The target is a HIG1 domain-containing protein from Faustovirus, or possibly one domain of it. The site is a long helical surface that combines small residues, aromatic side chains and several charged groups. The binder is an 87-residue minibinder that lays two helices along it.

Target sequence: MENINAGLKSAQITALSHYVDKWHRYHDYTVLTFFGSSLIMGATSALQWVRHRKLRADFTAAQYHRTVLRTARFGTVIAASWALIESYQRVLPHCQSRLITLKAQTKD

Starting binder: MKKLILVFLLGQLKGIAIVAKILERIDKEMEEKIEEIRKKFGEGDEEVEEYVEEIKEIIKKSKEDSEKMIAEKASKITKIIVEIISA

Modelled complex:
Amino acid sequence: MENINAGLKSAQITALSHYVDKWHRYHDYTVLTFFGSSLIMGATSALQWVRHRKLRADFTAAQYHRTVLRTARFGTVIAASWALIESYQRVLPHCQSRLITLKAQTKD
Amino acid sequence: MKKLILVFLLGQLKGIAIVAKILERIDKEMEEKIEEIRKKFGEGDEEVEEYVEEIKEIIKKSKEDSEKMIAEKASKITKIIVEIISA
């Protein structure tokens, strides 16, 4: 009876810890992907913009197409990163509050 | 340039849709974990069902907060796109 209840509380801790760990991994991957991708995309876009302005070369159809794709990808990465970070901040307090309570109940 | 701004905002809507899919995937995985607990400790046991319902409620509250924020962001981006097209 008490071993079953202790096992059930341990299973709850494991499940909530897995959920929190998954959100931590998404947050870490998101921060890394956001800053890495933004720096790379920003640098290549800035270089292409400077070359176009200083060399006075017109955009070819291919260069314009690549610029459009880069702009869309910037928008996607920024919004996805922001949404995941905001979701993490809203999920984490609920789960950690319950984890602290459960761990306190199993202390001793 | 309006065209690039529009493409940027459409990209943002795609990013929000991707996150909505990720949230759905996480919910499915958590449901599977909860079912494993129910099966392991006895389906129909009042204490097991009480613990299962408690976890589900915690996840439900956090999910509702996130989905509301995502929907609000998507709505704001959509309104800006419509304003740009209409101008």

All structures, and all judgments of whether a swap helps or hurts binding, are computed rather than measured. Each step starts from the current lead, the best design up to that point.

## Step 1: G11T and S62M

If you make G11T and S62M in this binder, predicted binding goes down sharply. Beforehand, binder G11 hydrogen-bonds through its backbone to target T76, and binder S62 rests against target V91 and H94. The variant cannot be placed reliably on the target, so its contacts are unknown. Crowding is plausible at either position, but neither swap can be singled out. The starting design remains the lead.

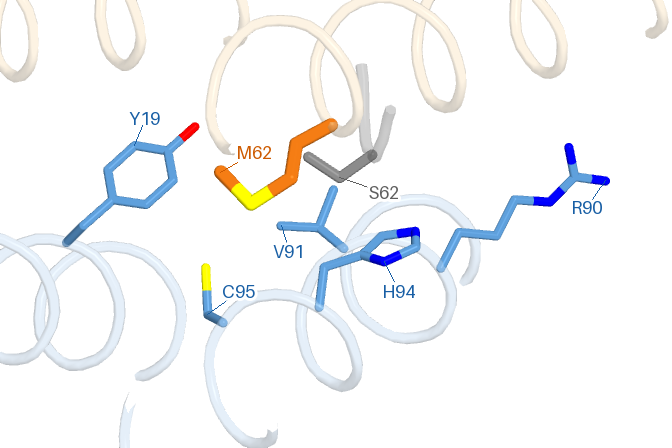
S62M, with the old side chain in gray, the new one in orange, and target residues including V91 and H94 in blue. Each close-up shows one of several predicted models, with close polar atoms joined by dashes; the text goes by what most predictions agree on, which may be fewer bonds.

## Step 2: Y51V

Per the model, Y51V probably enhances recognition of the target. On the binder's second helix, tyrosine touches target L8, K9 and Q12, with a backbone hydrogen bond to Q12. Valine keeps only the packing against L8 and Q12, while binder I58 gains contact with target L16. A compact side chain may let the helices settle together more comfortably. Y51V is carried forward.

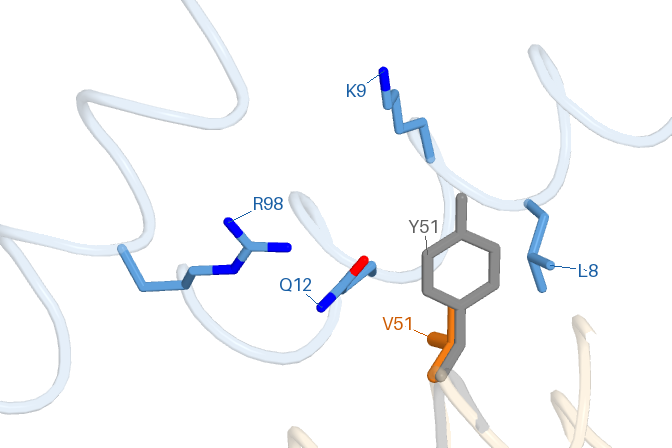
Y51V beside target L8, K9 and Q12.

## Step 3: L4F and S62A

According to the prediction, the L4F and S62A variant binds much like the current lead. On the first helix, phenylalanine extends leucine's contact with target V68 to Y64 and T67. Alanine at 62 touches target H94 as well as V91. The broader contact brings no evident benefit, and neither swap is kept.

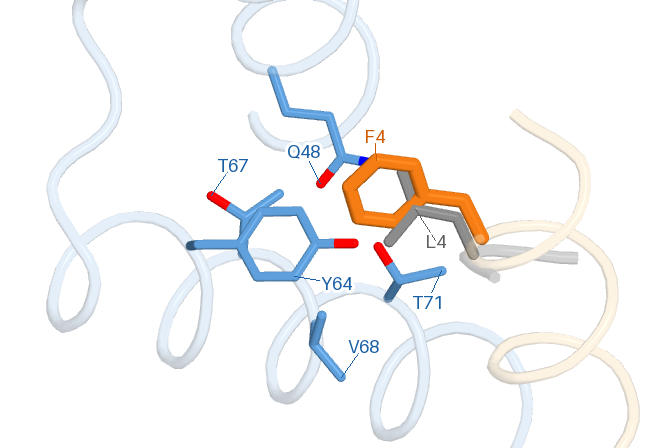
L4F near target Y64, T67 and V68.

## Step 4: S62A and S66Q

Flagging S62A with S66Q: predicted to bind tighter than the current lead. Alanine again adds target H94. Where binder S66 touches only target S87, the longer glutamine hydrogen-bonds to it and also reaches W23 and V91. Since S62A brings no gain alongside L4F, glutamine is the likelier contributor, though it is not tested alone. Both swaps are carried forward.

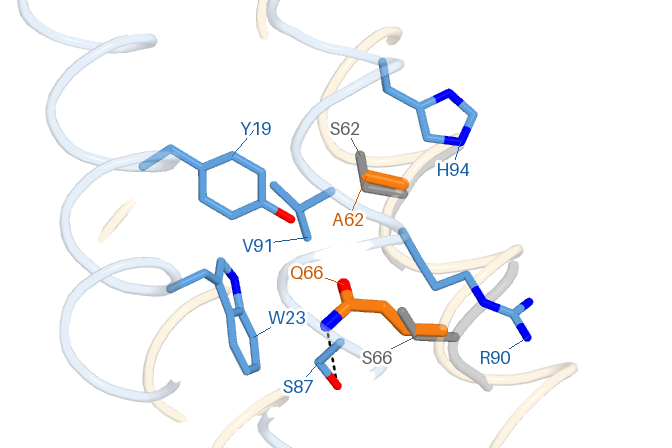
S66Q and S62A with target W23, S87, V91 and H94.

## Step 5: D27Y and F41Y

The D27Y and F41Y variant is predicted to bind about as well as the current lead. Binder position 27 has no lasting contact with the target as either residue. Tyrosine at 41 preserves phenylalanine's packing against target G7, L8 and A11 and adds a hydrogen bond to the G7 backbone. The lead is unchanged.

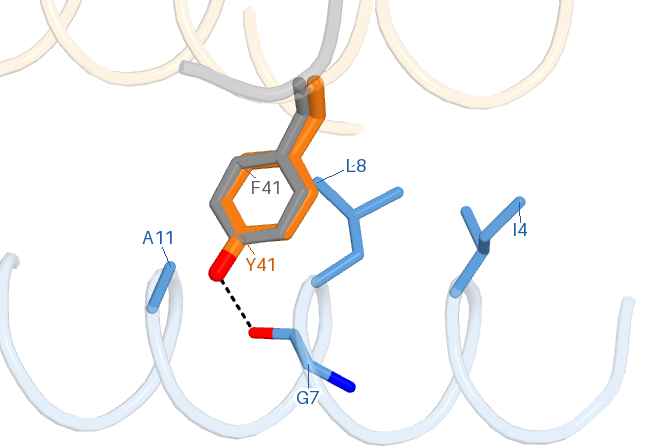
F41Y beside target G7, L8 and A11.

## Step 6: V51F

If you make V51F, predicted binding goes down. Phenylalanine keeps target L8 but trades Q12 for K9, and nearby binder E54 stops packing against target R98. Valine has now outperformed both tyrosine and phenylalanine, which suggests that aromatic bulk suits this spot poorly, with or without a hydroxyl. Valine stays.

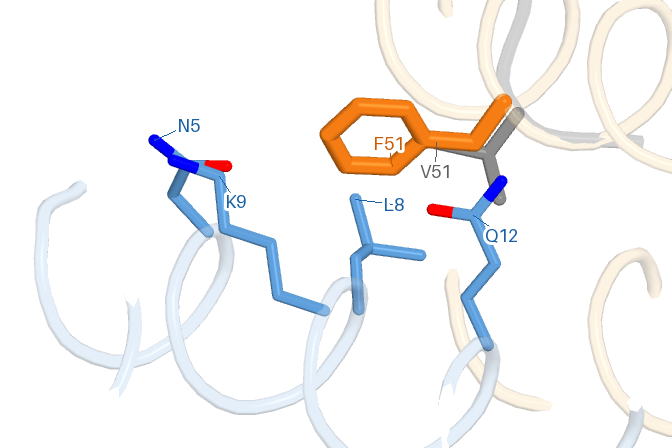
V51F near target L8, K9 and Q12.

## Step 7: F41Y

Per the model, F41Y alone probably leaves recognition of the target intact. The ring still covers target G7, L8 and A11, and the hydrogen bond to the G7 backbone reappears. That bond may only repay the cost of taking a hydroxyl out of water. The lead keeps phenylalanine.

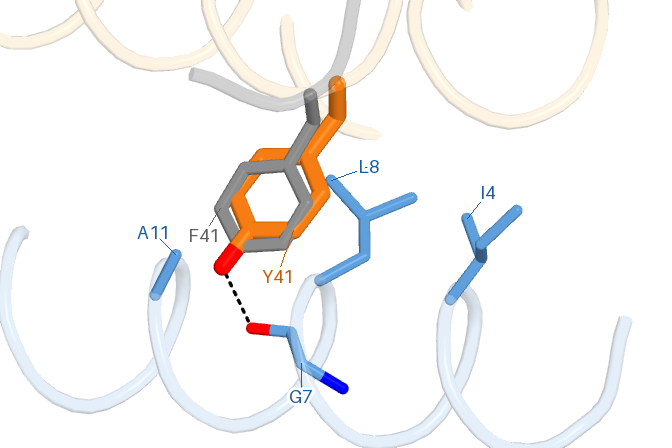
F41Y with target I4, G7, L8 and A11.

## Step 8: G11S and F41Y

According to the prediction, the G11S and F41Y variant binds no differently from the current lead. Serine retains a backbone hydrogen bond to target T76, bonds to the backbones of A72 and T76, and nestles against A72 and G75. Binder Y41 behaves as before, while binder Q66 loses its bond to target S87. Position 11 evidently has room for a small side chain, but neither swap is adopted here.

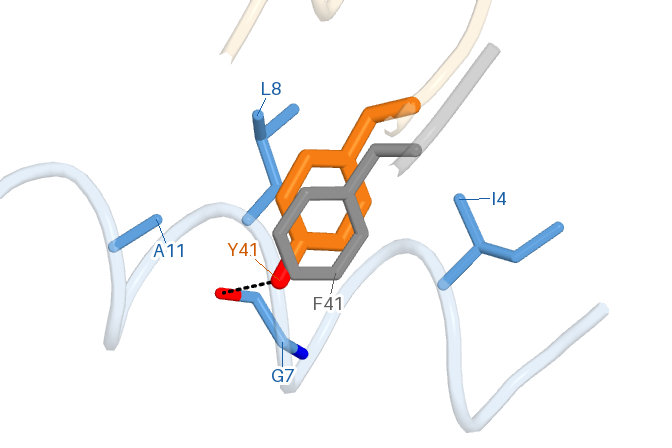
F41Y against target G7, L8 and A11.

## Step 9: E47T and I59Y

Flagging E47T with I59Y: probably indistinguishable from the current lead in the model. Binder position 47 only grazes target N5 and L8 with either side chain. Tyrosine at 59 keeps isoleucine's contact with target Y19 and hydrogen-bonds to the A15 backbone. Hydrogen bonds to target H18 and S87 disappear elsewhere, possibly offsetting that addition. Neither swap is kept.

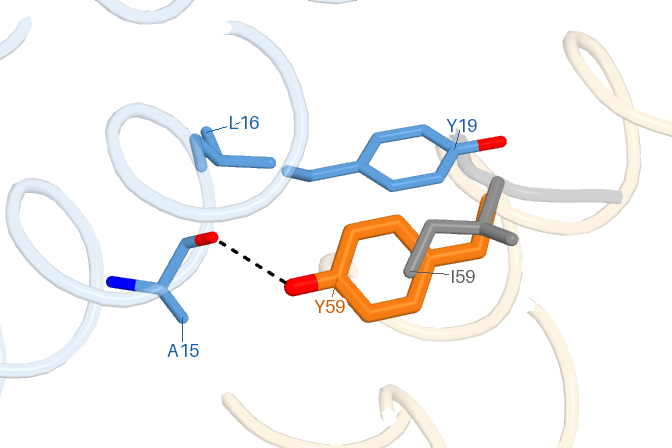
I59Y beside target A15, L16 and Y19.

## Step 10: E29K and F41E

The E29K and F41E variant is expected to bind worse than the current lead. Binder E29 forms a salt bridge with target K22 and a hydrogen bond with H18; lysine loses both and brings like charges together. Glutamate at 41 retains target A11 but gives up G7 and L8. Lost charge pairing and lost nonpolar cover could each explain the decline, and both swaps are dropped.

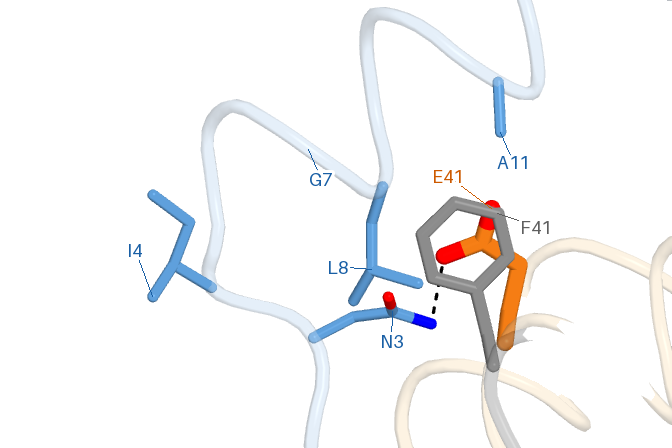
F41E near target G7, L8 and A11.

## Step 11: Q12L

If you make Q12L in the binder, predicted binding stays put. Leucine lies against target G75 and A79, as glutamine does, and also reaches I78. This nonpolar patch seems to accept either side chain, so the lead keeps glutamine.

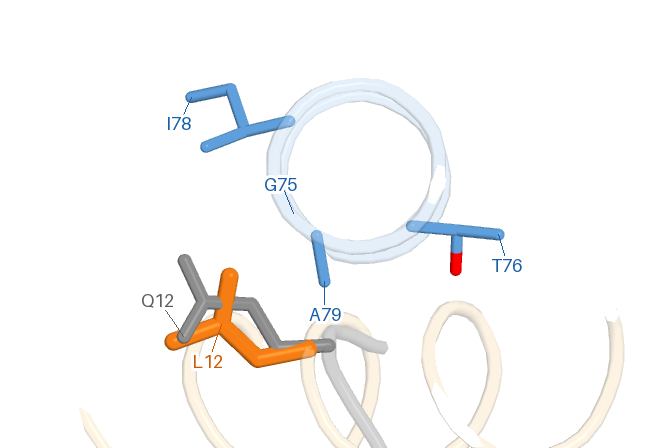
Binder Q12L with target G75, I78 and A79.

## Step 12: D27Y

Per the model, D27Y alone probably leaves recognition unchanged. Neither aspartate nor tyrosine holds a steady contact with the target. Elsewhere, binder M69 shifts from target W82 toward A83 and S87, with no evident net effect. The lead stays as it is.

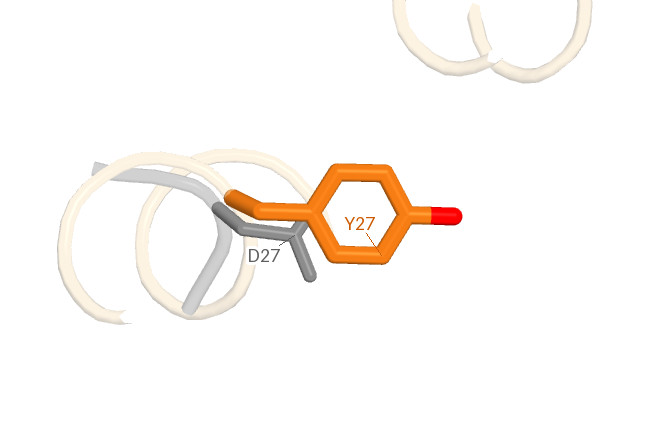
D27Y, with no target residue close enough to be drawn.

## Step 13: G11S and D27Y

According to the prediction, the G11S and D27Y variant binds better than the current lead. Compared with glycine, serine again adds packing against target A72 and G75 and a hydrogen bond to the A72 backbone, while staying bonded to T76. Nearby, binder L4 gains target Y64 and binder F8 gains target M41. Binder Y27 still has no steady partner.

Serine offers the visible chemistry, yet it gives no gain alongside F41Y, and D27Y gives none alone. The benefit therefore belongs to the pair, and the contacts do not explain tyrosine's part. Both swaps are carried forward.

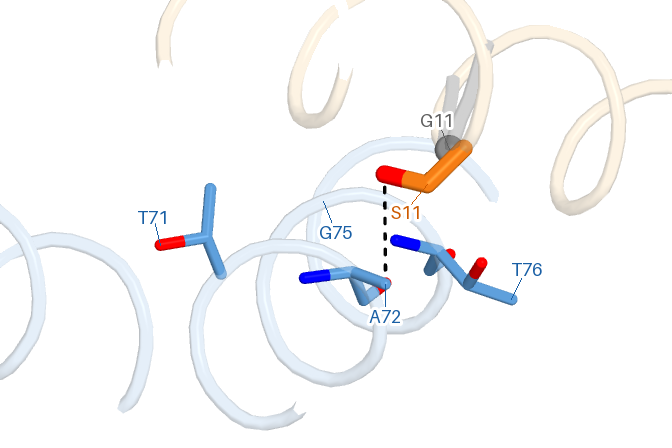
G11S among target T71, A72, G75 and T76.

## Step 14: V7L

Flagging V7L: predicted to be on a par with the current lead. Both side chains sit against target V68, T71 and A72, so the extra carbon finds no new partner, and binder L4 loses target Y64. Valine is retained.

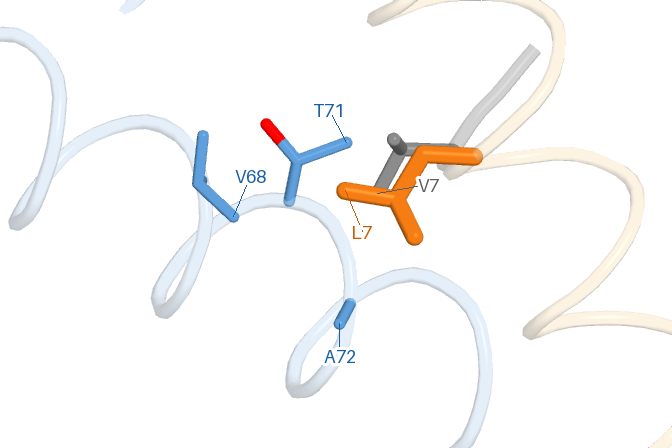
V7L beside target V68, T71 and A72.

## Step 15: E54N

The E54N variant binds about as well as the current lead, by the model's estimate. Binder E54 has a salt bridge with target R98 and a hydrogen bond with target Q12, whereas asparagine merely brushes R98. These polar interactions may be worth little once competition from water is considered. Glutamate stays.

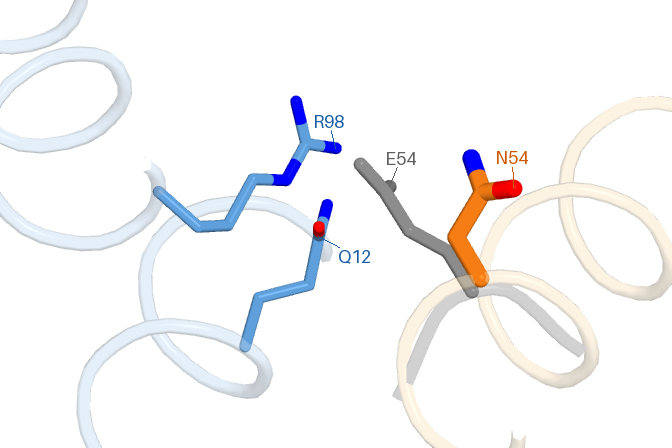
E54N with target Q12 and R98.

## Step 16: I59V and Q66N

If you make I59V and Q66N, predicted binding goes down. Valine at 59 still touches target Y19. Asparagine, one carbon shorter than glutamine, keeps contact with target S87 but loses W23, V91 and the hydrogen bond to the S87 backbone. Lost reach at 66 is the more apparent explanation, although I59V may contribute. Neither swap is kept.

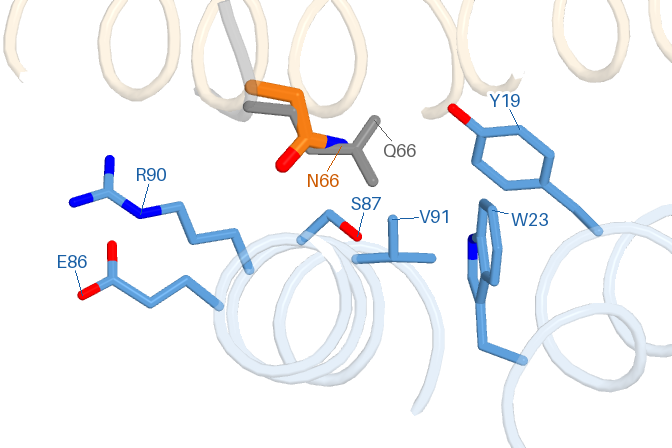
Q66N near target W23, S87 and V91.

## Step 17: L23V and I26A

Per the model, L23V with I26A probably leaves recognition intact. Both first-helix positions keep touching target W23, but alanine at 26 gives up target Y19, K22 and Y26. Binder I22 picks up target L84, yet the contacts do not really explain why so much trimming is tolerated. The lead is unchanged.

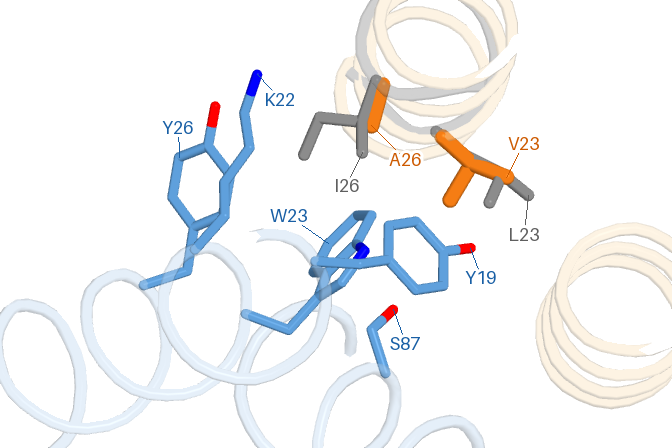
I26A and L23V with target Y19, K22, W23 and Y26.

## Step 18: K14M and R25H

According to the prediction, the K14M and R25H variant binds worse than the current lead. Binder position 14 only skims target T76 before and after, and position 25 has no steady contact either way. Binder Q66 loses target V91, but nothing at the swapped positions accounts for the result. Both swaps reduce positive charge, which might matter indirectly. Both are dropped.

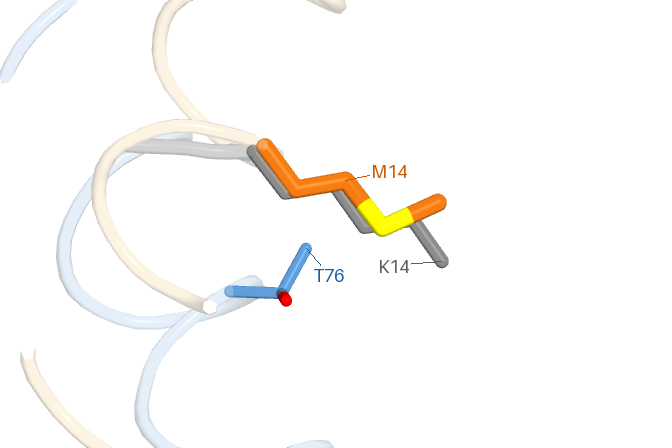
K14M beside target T76.

## Step 19: Q66L

Flagging Q66L: predicted to bind more loosely than the current lead. Leucine keeps target S87 and V91 but loses W23 and the hydrogen bond to the S87 backbone. Binder I22 and I26 also lose target Y26, as they do in the Q66N variant. This single swap suggests that position 66 benefits from glutamine's combination of length and a polar tip. Glutamine stays.

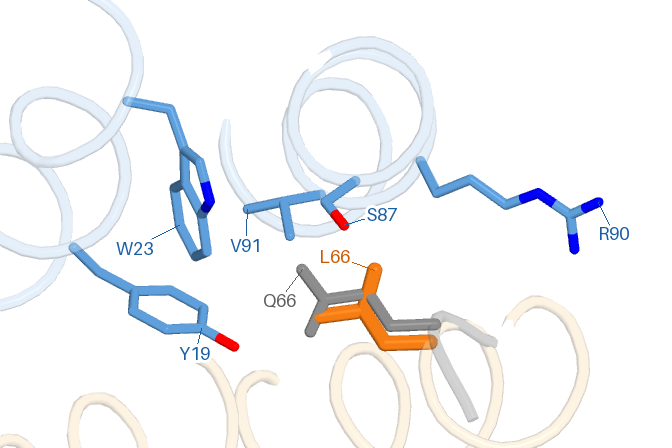
Q66L near target W23, S87 and V91.

## The final design

The best design is the lead from step 13, which carries G11S, D27Y, Y51V, S62A and S66Q. It is predicted to bind far better than the starting binder, and its interface is modelled with confidence.

Final binder: MKKLILVFLLSQLKGIAIVAKILERIYKEMEEKIEEIRKKFGEGDEEVEEVVEEIKEIIKKAKEDQEKMIAEKASKITKIIVEIISA

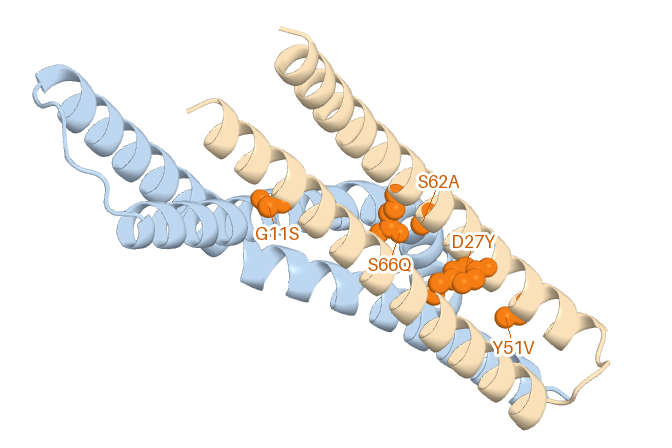
The final complex, with the target in pale blue, the binder in pale orange and the side chains that differ from the start as orange spheres.

## What this target wants

The predictions favor a long, mostly nonpolar face across both binder helices. Binder L4, V7 and F8 cover the target from Y64 to I78, binder I22, L23 and I26 gather around target W23, and binder I58 and M69 lie along the stretch from target A83 to R98.

Within that face, they favor compact valine at binder position 51, glutamine at 66 to span target W23, S87 and V91, and small residues at 11 and 62. The best combination has alanine at 62 and serine at 11, the latter together with tyrosine at 27. They also support keeping an aromatic ring at 41, an acid at 29 opposite target K22, and binder K14 and R25, though the evidence for each comes from paired swaps.

The predictions argue against aromatics at 51 and leucine at 66, and against the pairs G11T with S62M, E29K with F41E, I59V with Q66N, and K14M with R25H. Larger side chains at 4, 7 and 59 and an extra hydrogen bond at 41 bring no predicted gain in the variants tried, so an added contact alone is a weak reason to keep a swap.